Single mutations in a minibinder against the flagellar protein FliT

Target, FliT from Bacillaceae: MNRLLPIYQLTESMKLLLLQDITLNNREEIIRLFHEKMEERGKLLEAMVPPYTEEEDELGRIVVQMNQEIEKKMNRLFMDLKNEMKQVQQQKKSTTSYSNPYKNVQGLDGMFLDQKK

Starting minibinder: PPARLSEADRELVRDNRLLEALNKLGPPPPGEPDRPKFGLPADVPVEEILAAAEREIEELERQ

The two are predicted to dock like this:
């Protein structure tokens, strides 16, 4: 019995989930499904204790390779999220600055200009 | 006011952090004796990783 087989099958399903064409319409559902698989896999991984058979080690190496591919795709989704948040924040900062261009003026002339920090 | 991340996006941040931690643990090099290479959570500081993810979520929402 290879204890890694259910972990391998779950990891493969996680990889296949991220291989879909991810669009604005399906992005959040894919992320939610991925999280459910992460939770399920975490429980399986928690039950794993050494020693491992040669067959388990071989399958485990494949799981590690797939997990590296999964991380790369998840990092891309995370970078896309960060870029989207950056665009929203830039729009908010521009509106705030335009609405009150004088709110950052403090004190008398030169008082803060000579602060070297 | 700060933008709020959806619950899906919050889970994306958390899962990304966990995946990074798992991959840093990785399997031992060939020829090394048994060590927990697939084990969680005893060998992974999951609570610390999730706390770091929560701080990152707050930072993203603050910007």
């Amino acid at each position: 019995m290879n204890r890694l087989l259910p972990i391998y099958q779950l990891t493969e399903s996680m990889k296949l989930l991220l291989l879909q064409d991810i669009t604005l319409n399906n992005r959040e559902e894919i992320i939610r499904l991925f999280h459910e698989k992460m939770e399920e896999r975490g429980k399986l991984l928690e039950a794993m204790v050494p020693p491992y058979t040669e067959e388990e080690d071989e399958l485990g190496r494949i799981v590690v390779q797939m997990n590296q591919e999964i991380e790369k795709k998840m990092n891309r989704l995370f970078m896309d999220l960060k870029n989207e948040m950056k665009q929203v924040q830039q729009q908010k900062k521009s509106t705030t600055s335009y609405s009150n261009p004088y709110k950052n003026v403090q004190g008398l002339d030169g008082m803060f200009l000579d602060q070297k920090k | 006011p700060p933008a709020r991340l959806s619950e899906a996006d919050r889970e994306l941040v958390r899962d990304n952090r966990l995946l990074e931690a798992l991959n840093k643990l990785g399997p031992p090099p060939p020829g090394e004796p048994d060590r927990p290479k697939f084990g969680l959570p005893a060998d992974v500081p999951v609570e610390e990783i999730l706390a770091a993810a929560e701080r990152e979520i707050e930072e993203l929402e603050r910007q």

The structures and binding effects described here, however plausible, were computed and not measured.

1. The first mutant changed leucine 18 to methionine, in the binder's first helix, where the leucine rested against the target's Met38. The mutation was predicted to be neutral and was not kept. Methionine made the same contact, suggesting that either hydrophobic side chain could cover this spot.

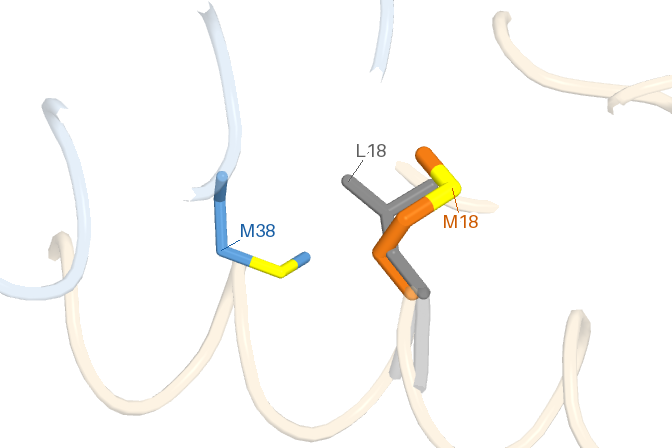
Leucine 18 to methionine beside Met38, with the old side chain gray, the new one orange and the target's residues blue. Dashes in these pictures mark polar contacts in a single prediction; the text counts only contacts that most of the models share.

2. Near the binder's N-terminus, proline 2, which only grazed the target's Lys92, was changed to tryptophan. This was predicted to be very harmful and was discarded. The mutant could not be placed reliably on the target, and the proline's slight contact did not explain so large an effect.

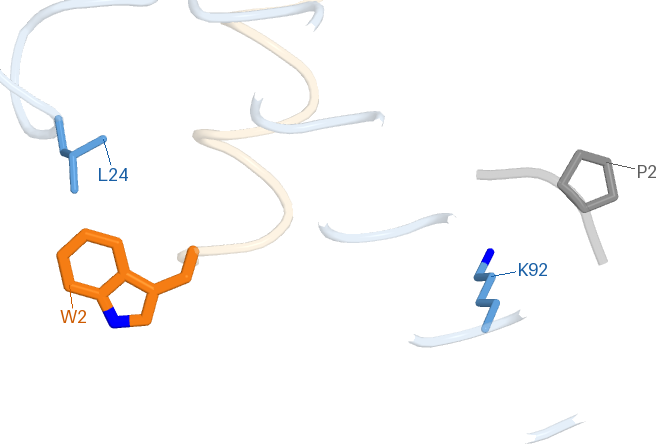
Proline 2 to tryptophan near the target's Leu24 and Lys92, with the mutant laid onto the earlier design's pose.

3. In the binder's second helix, leucine 60 lay against the target's Phe78 and Lys82. Changing it to tyrosine gave weaker predicted binding, and leucine was retained. The tyrosine met the target's Met85 instead, perhaps because its ring fitted poorly in the space the leucine had occupied.

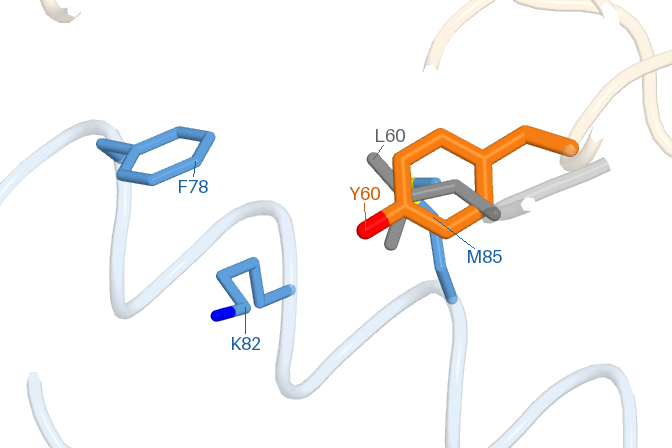
Leucine 60 to tyrosine, with the target's Phe78, Lys82 and Met85.

4. Aspartate 15, in the first helix, hydrogen-bonded to the target's His35 and touched Met38. A mutant with leucine there underperformed badly in silico and was dropped. The binder adopted a different pose, with Leu15 against the target's Glu71, Met74 and Asn75. Leucine cannot hydrogen-bond through its side chain, which may have removed an anchor for the helix.

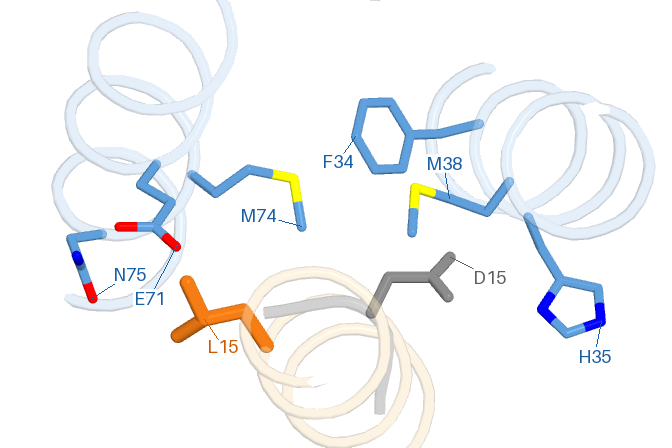
Aspartate 15 to leucine, with the target's Phe34, His35, Met38, Glu71, Met74 and Asn75.

5. The next mutation was aspartate 9 to threonine. This first-helix aspartate formed a salt bridge with the target's Arg27, touched Leu81 and sat near the like-charged Glu28. The mutant was expected to be a much weaker binder and was rejected. No dependable pose emerged, suggesting that the salt bridge outweighed any repulsion from Glu28.

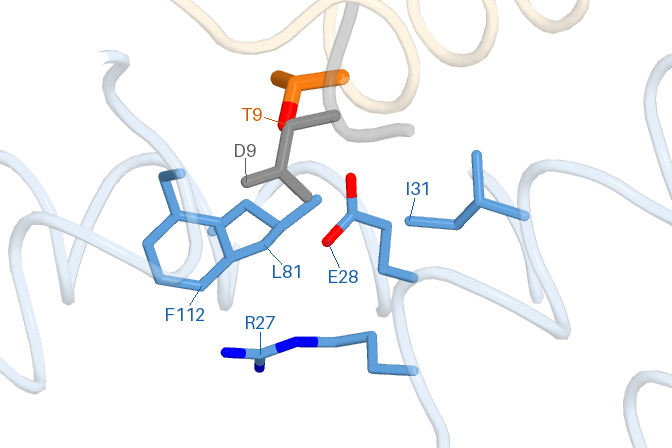
Aspartate 9 to threonine, with the target's Arg27, Glu28, Ile31, Leu81 and Phe112.

6. Glutamate 11, which lay against the target's His35 and hydrogen-bonded to it, was changed to alanine. The change was predicted to be harmless, though it was not adopted. Alanine still touched the histidine, so this hydrogen bond appeared dispensable, possibly because the binder's Asp15 also supplied one.

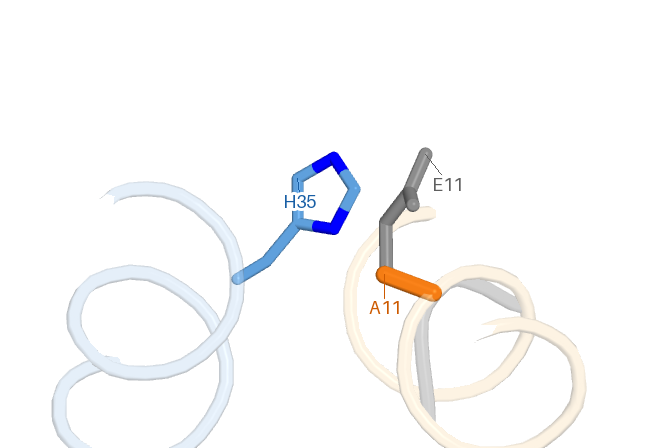
Glutamate 11 to alanine beside the target's His35.

7. Aspartate 15, the partner of the target's His35 and Met38, was next changed to serine. Predicted binding was far weaker, and the aspartate stayed. Serine kept a hydrogen bond to His35 and touched the target's Phe34, but lost Met38. A hydrogen bond alone therefore seemed insufficient; the aspartate's charge or size probably mattered too.

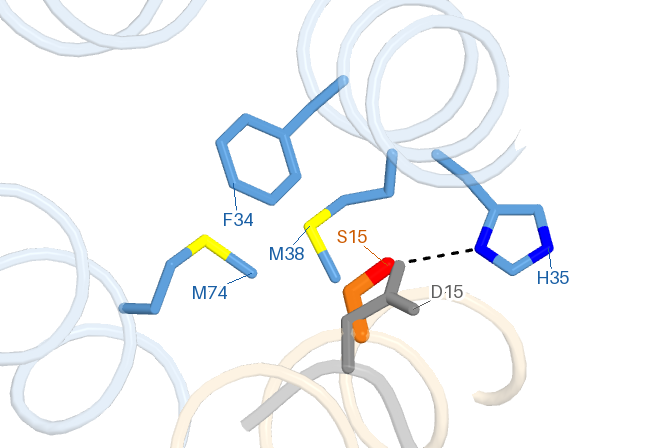
Aspartate 15 to serine, with the target's Phe34, His35, Met38 and Met74.

8. Further along the helix, glutamate 20 touched the target's Glu71 despite their like charges. Changing it to aspartate was predicted to be neutral, leaving the working design as it was. The shorter side chain lost the contact but remained near Glu71, so any repulsion presumably persisted.

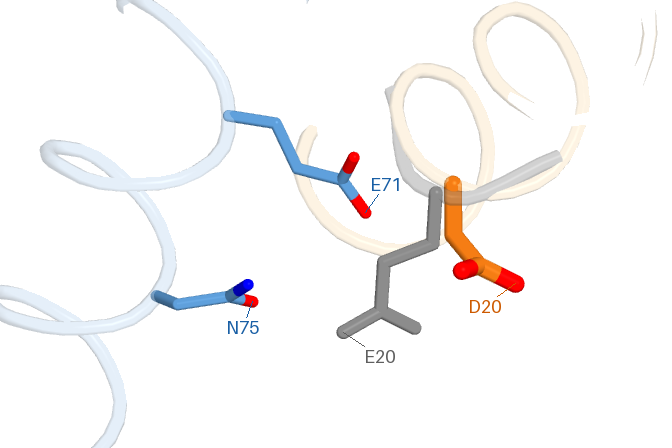
Glutamate 20 to aspartate, with the target's Glu71 and Asn75.

9. Changing aspartate 15 to glutamate lengthened the acid facing the target's His35 and Met38. This was predicted to be deleterious and was set aside. Glutamate preserved the hydrogen bond and both contacts, and also reached the target's Phe34. Since it cost less than leucine or serine, the charge probably helped, while aspartate's length may have suited the site better.

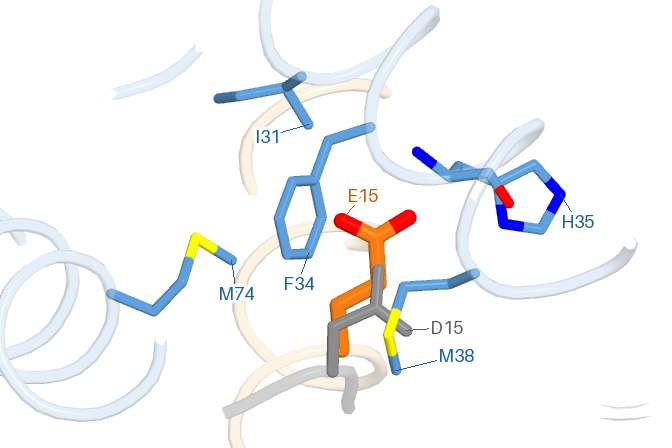
Aspartate 15 to glutamate, with the target's Ile31, Phe34, His35, Met38 and Met74.

10. In the long loop between the binder's helices, lysine 37 brushed the target's Asp57. Its mutation to asparagine left predicted binding essentially unchanged and was not carried forward. Asparagine only skimmed the target's Val64, so neither side chain seemed to contribute much.

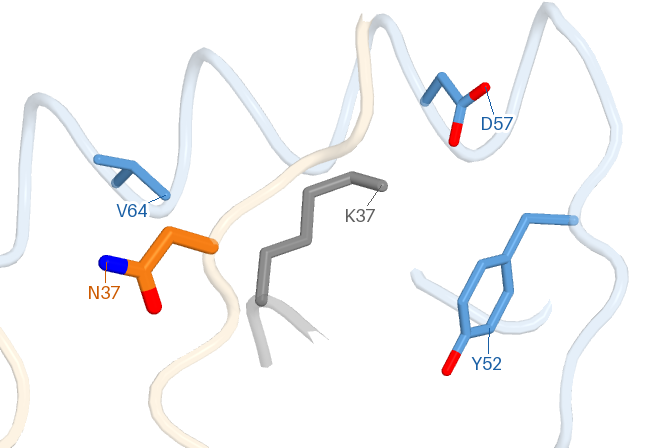
Lysine 37 to asparagine, with the target's Tyr52, Asp57 and Val64.

11. Leucine 22, late in the first helix, made only glancing contact with the target's Arg41 and Asn67 and was changed to glutamine. The mutant outperformed the working design in silico and replaced it. Glutamine hydrogen-bonded to both residues, probably because its amide, as both donor and acceptor, matched polar neighbors that leucine could not satisfy.

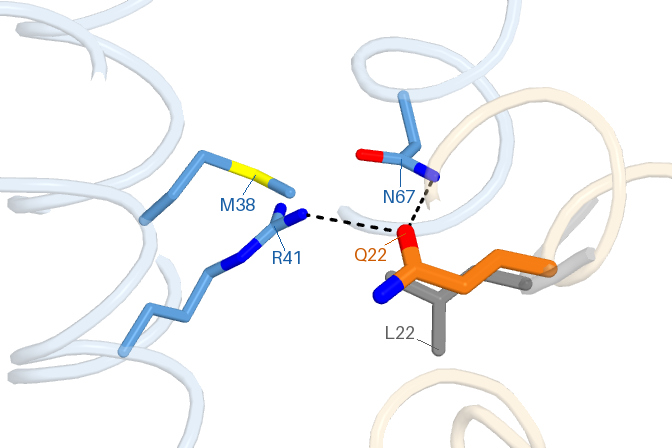
Leucine 22 to glutamine, with the target's Met38, Arg41 and Asn67.

12. On this background, leucine 18, still against the target's Met38, was changed to threonine. The mutation was predicted to be harmful and was dropped. Threonine also touched Met38, but it is smaller, more polar and less suited to a helix than leucine or the tolerated methionine, any of which could account for the loss.

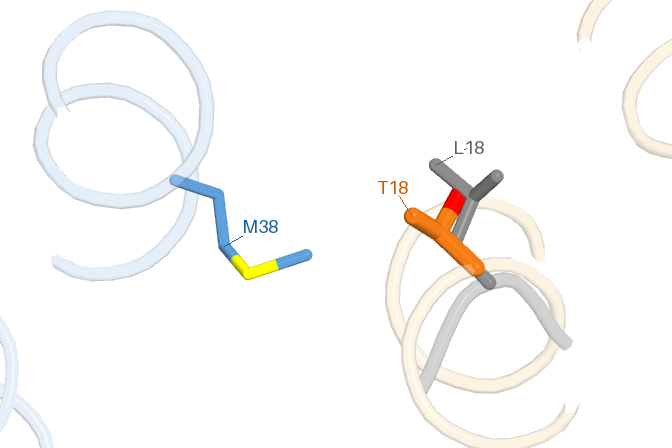
Leucine 18 to threonine beside the target's Met38.

13. Lysine 37, by now without any consistent target contact, was changed to proline. This was predicted to be beneficial, and the mutant became the working design. Proline nestled against the target's Leu4, Tyr52, Glu56 and Asp57, while the binder's Asp34 and Pro36 gained contacts with the target's Pro50 and Tyr52, respectively. Unlike asparagine, the rigid ring may have held the loop in a shape that fitted this surface.

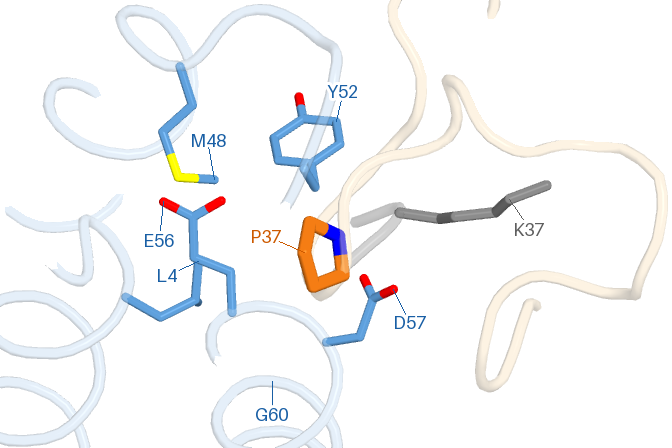
Lysine 37 to proline, with the old binder laid onto the new pose and the target's Leu4, Met48, Tyr52, Glu56, Asp57 and Gly60 drawn.

14. Arginine 17, in the first helix, sat close to the target's similarly charged Lys82. With tyrosine in its place, the mutant was expected to be a stronger binder and was adopted as the working design. Tyrosine only lightly touched the target's Phe78, so relief of charge repulsion was a likelier reason than new packing. The binder's Pro28 also gained contacts with the target's Asp57 and Arg61, including a backbone hydrogen bond to the latter.

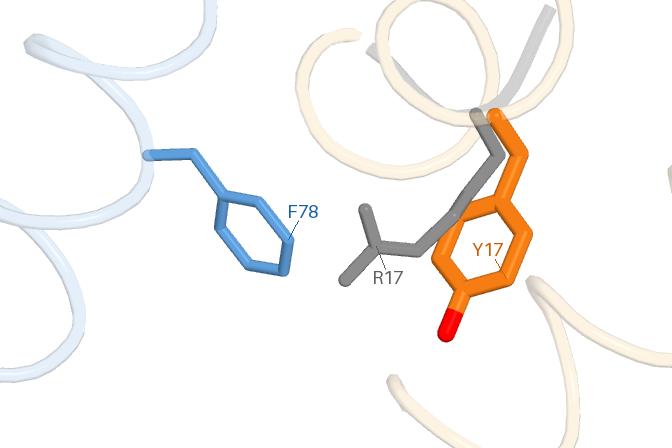
Arginine 17 to tyrosine near the target's Phe78.

15. Glutamine 22, hydrogen-bonded to the target's Arg41 and Asn67, was changed to arginine. Predicted binding became much weaker, so glutamine was kept. Arginine lost both bonds and lay against the target's Leu45, with its positive charge near Arg41. That repulsion probably compounded the loss of the amide's interactions.

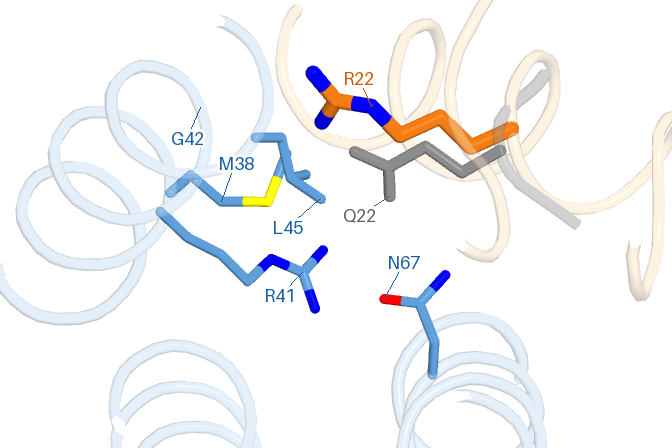
Glutamine 22 to arginine, with the target's Met38, Arg41, Gly42, Leu45 and Asn67.

16. Asparagine 16, in the first helix, hydrogen-bonded to the target's backbone at Met74 and Asn75 and touched Met74 and Phe78. Changing it to glutamine gave a mutant that underperformed in silico and was not retained. Glutamine kept the packing and the bond to Asn75 but lost the bond to Met74, suggesting that the longer side chain misplaced the amide.

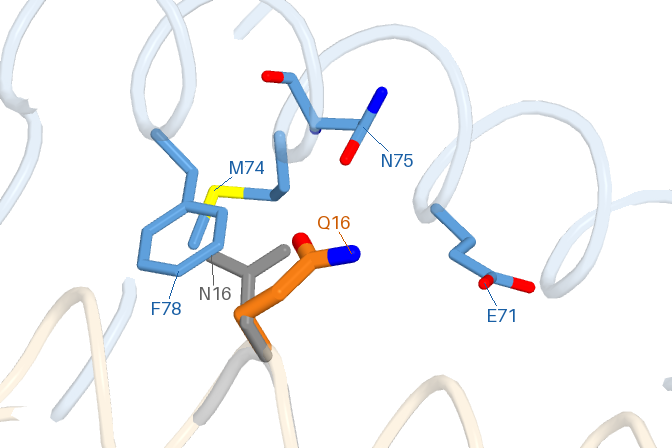
Asparagine 16 to glutamine, with the target's Glu71, Met74, Asn75 and Phe78.

The best design combined leucine 22 to glutamine, lysine 37 to proline and arginine 17 to tyrosine. It had a confidently modelled interface and was expected to be a far stronger binder than the starting design.

Final minibinder: PPARLSEADRELVRDNYLLEAQNKLGPPPPGEPDRPPFGLPADVPVEEILAAAEREIEELERQ

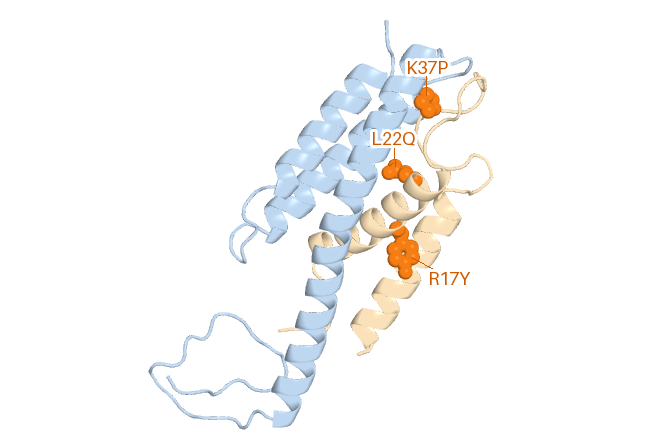
The final complex, with the target pale blue, the binder pale orange and the side chains that differ from the start shown as orange spheres.

Against FliT, the predictions favored a first helix with closely matched polar side chains: Asp9 for the target's Arg27, Asp15 for His35, Asn16 for the backbone at Met74 and Asn75, and Gln22 for Arg41 and Asn67. They also favored leucine or methionine at binder position 18 over the target's Met38, an uncharged tyrosine at 17, leucine over tyrosine at 60, and proline at 37 to seat the loop near the target's Tyr52. The binder's Leu12, Leu19 and Phe38 made broad hydrophobic contacts and Asn23 hydrogen-bonded to the target's Asn67 and Glu71, although none was mutated. Binder positions 11 and 20 tolerated shorter side chains.

The predictions disfavored positive charge near the target's Arg41 or Lys82, loss of the acids at binder positions 9 and 15, longer side chains at 15 and 16, threonine at 18 and tryptophan at 2.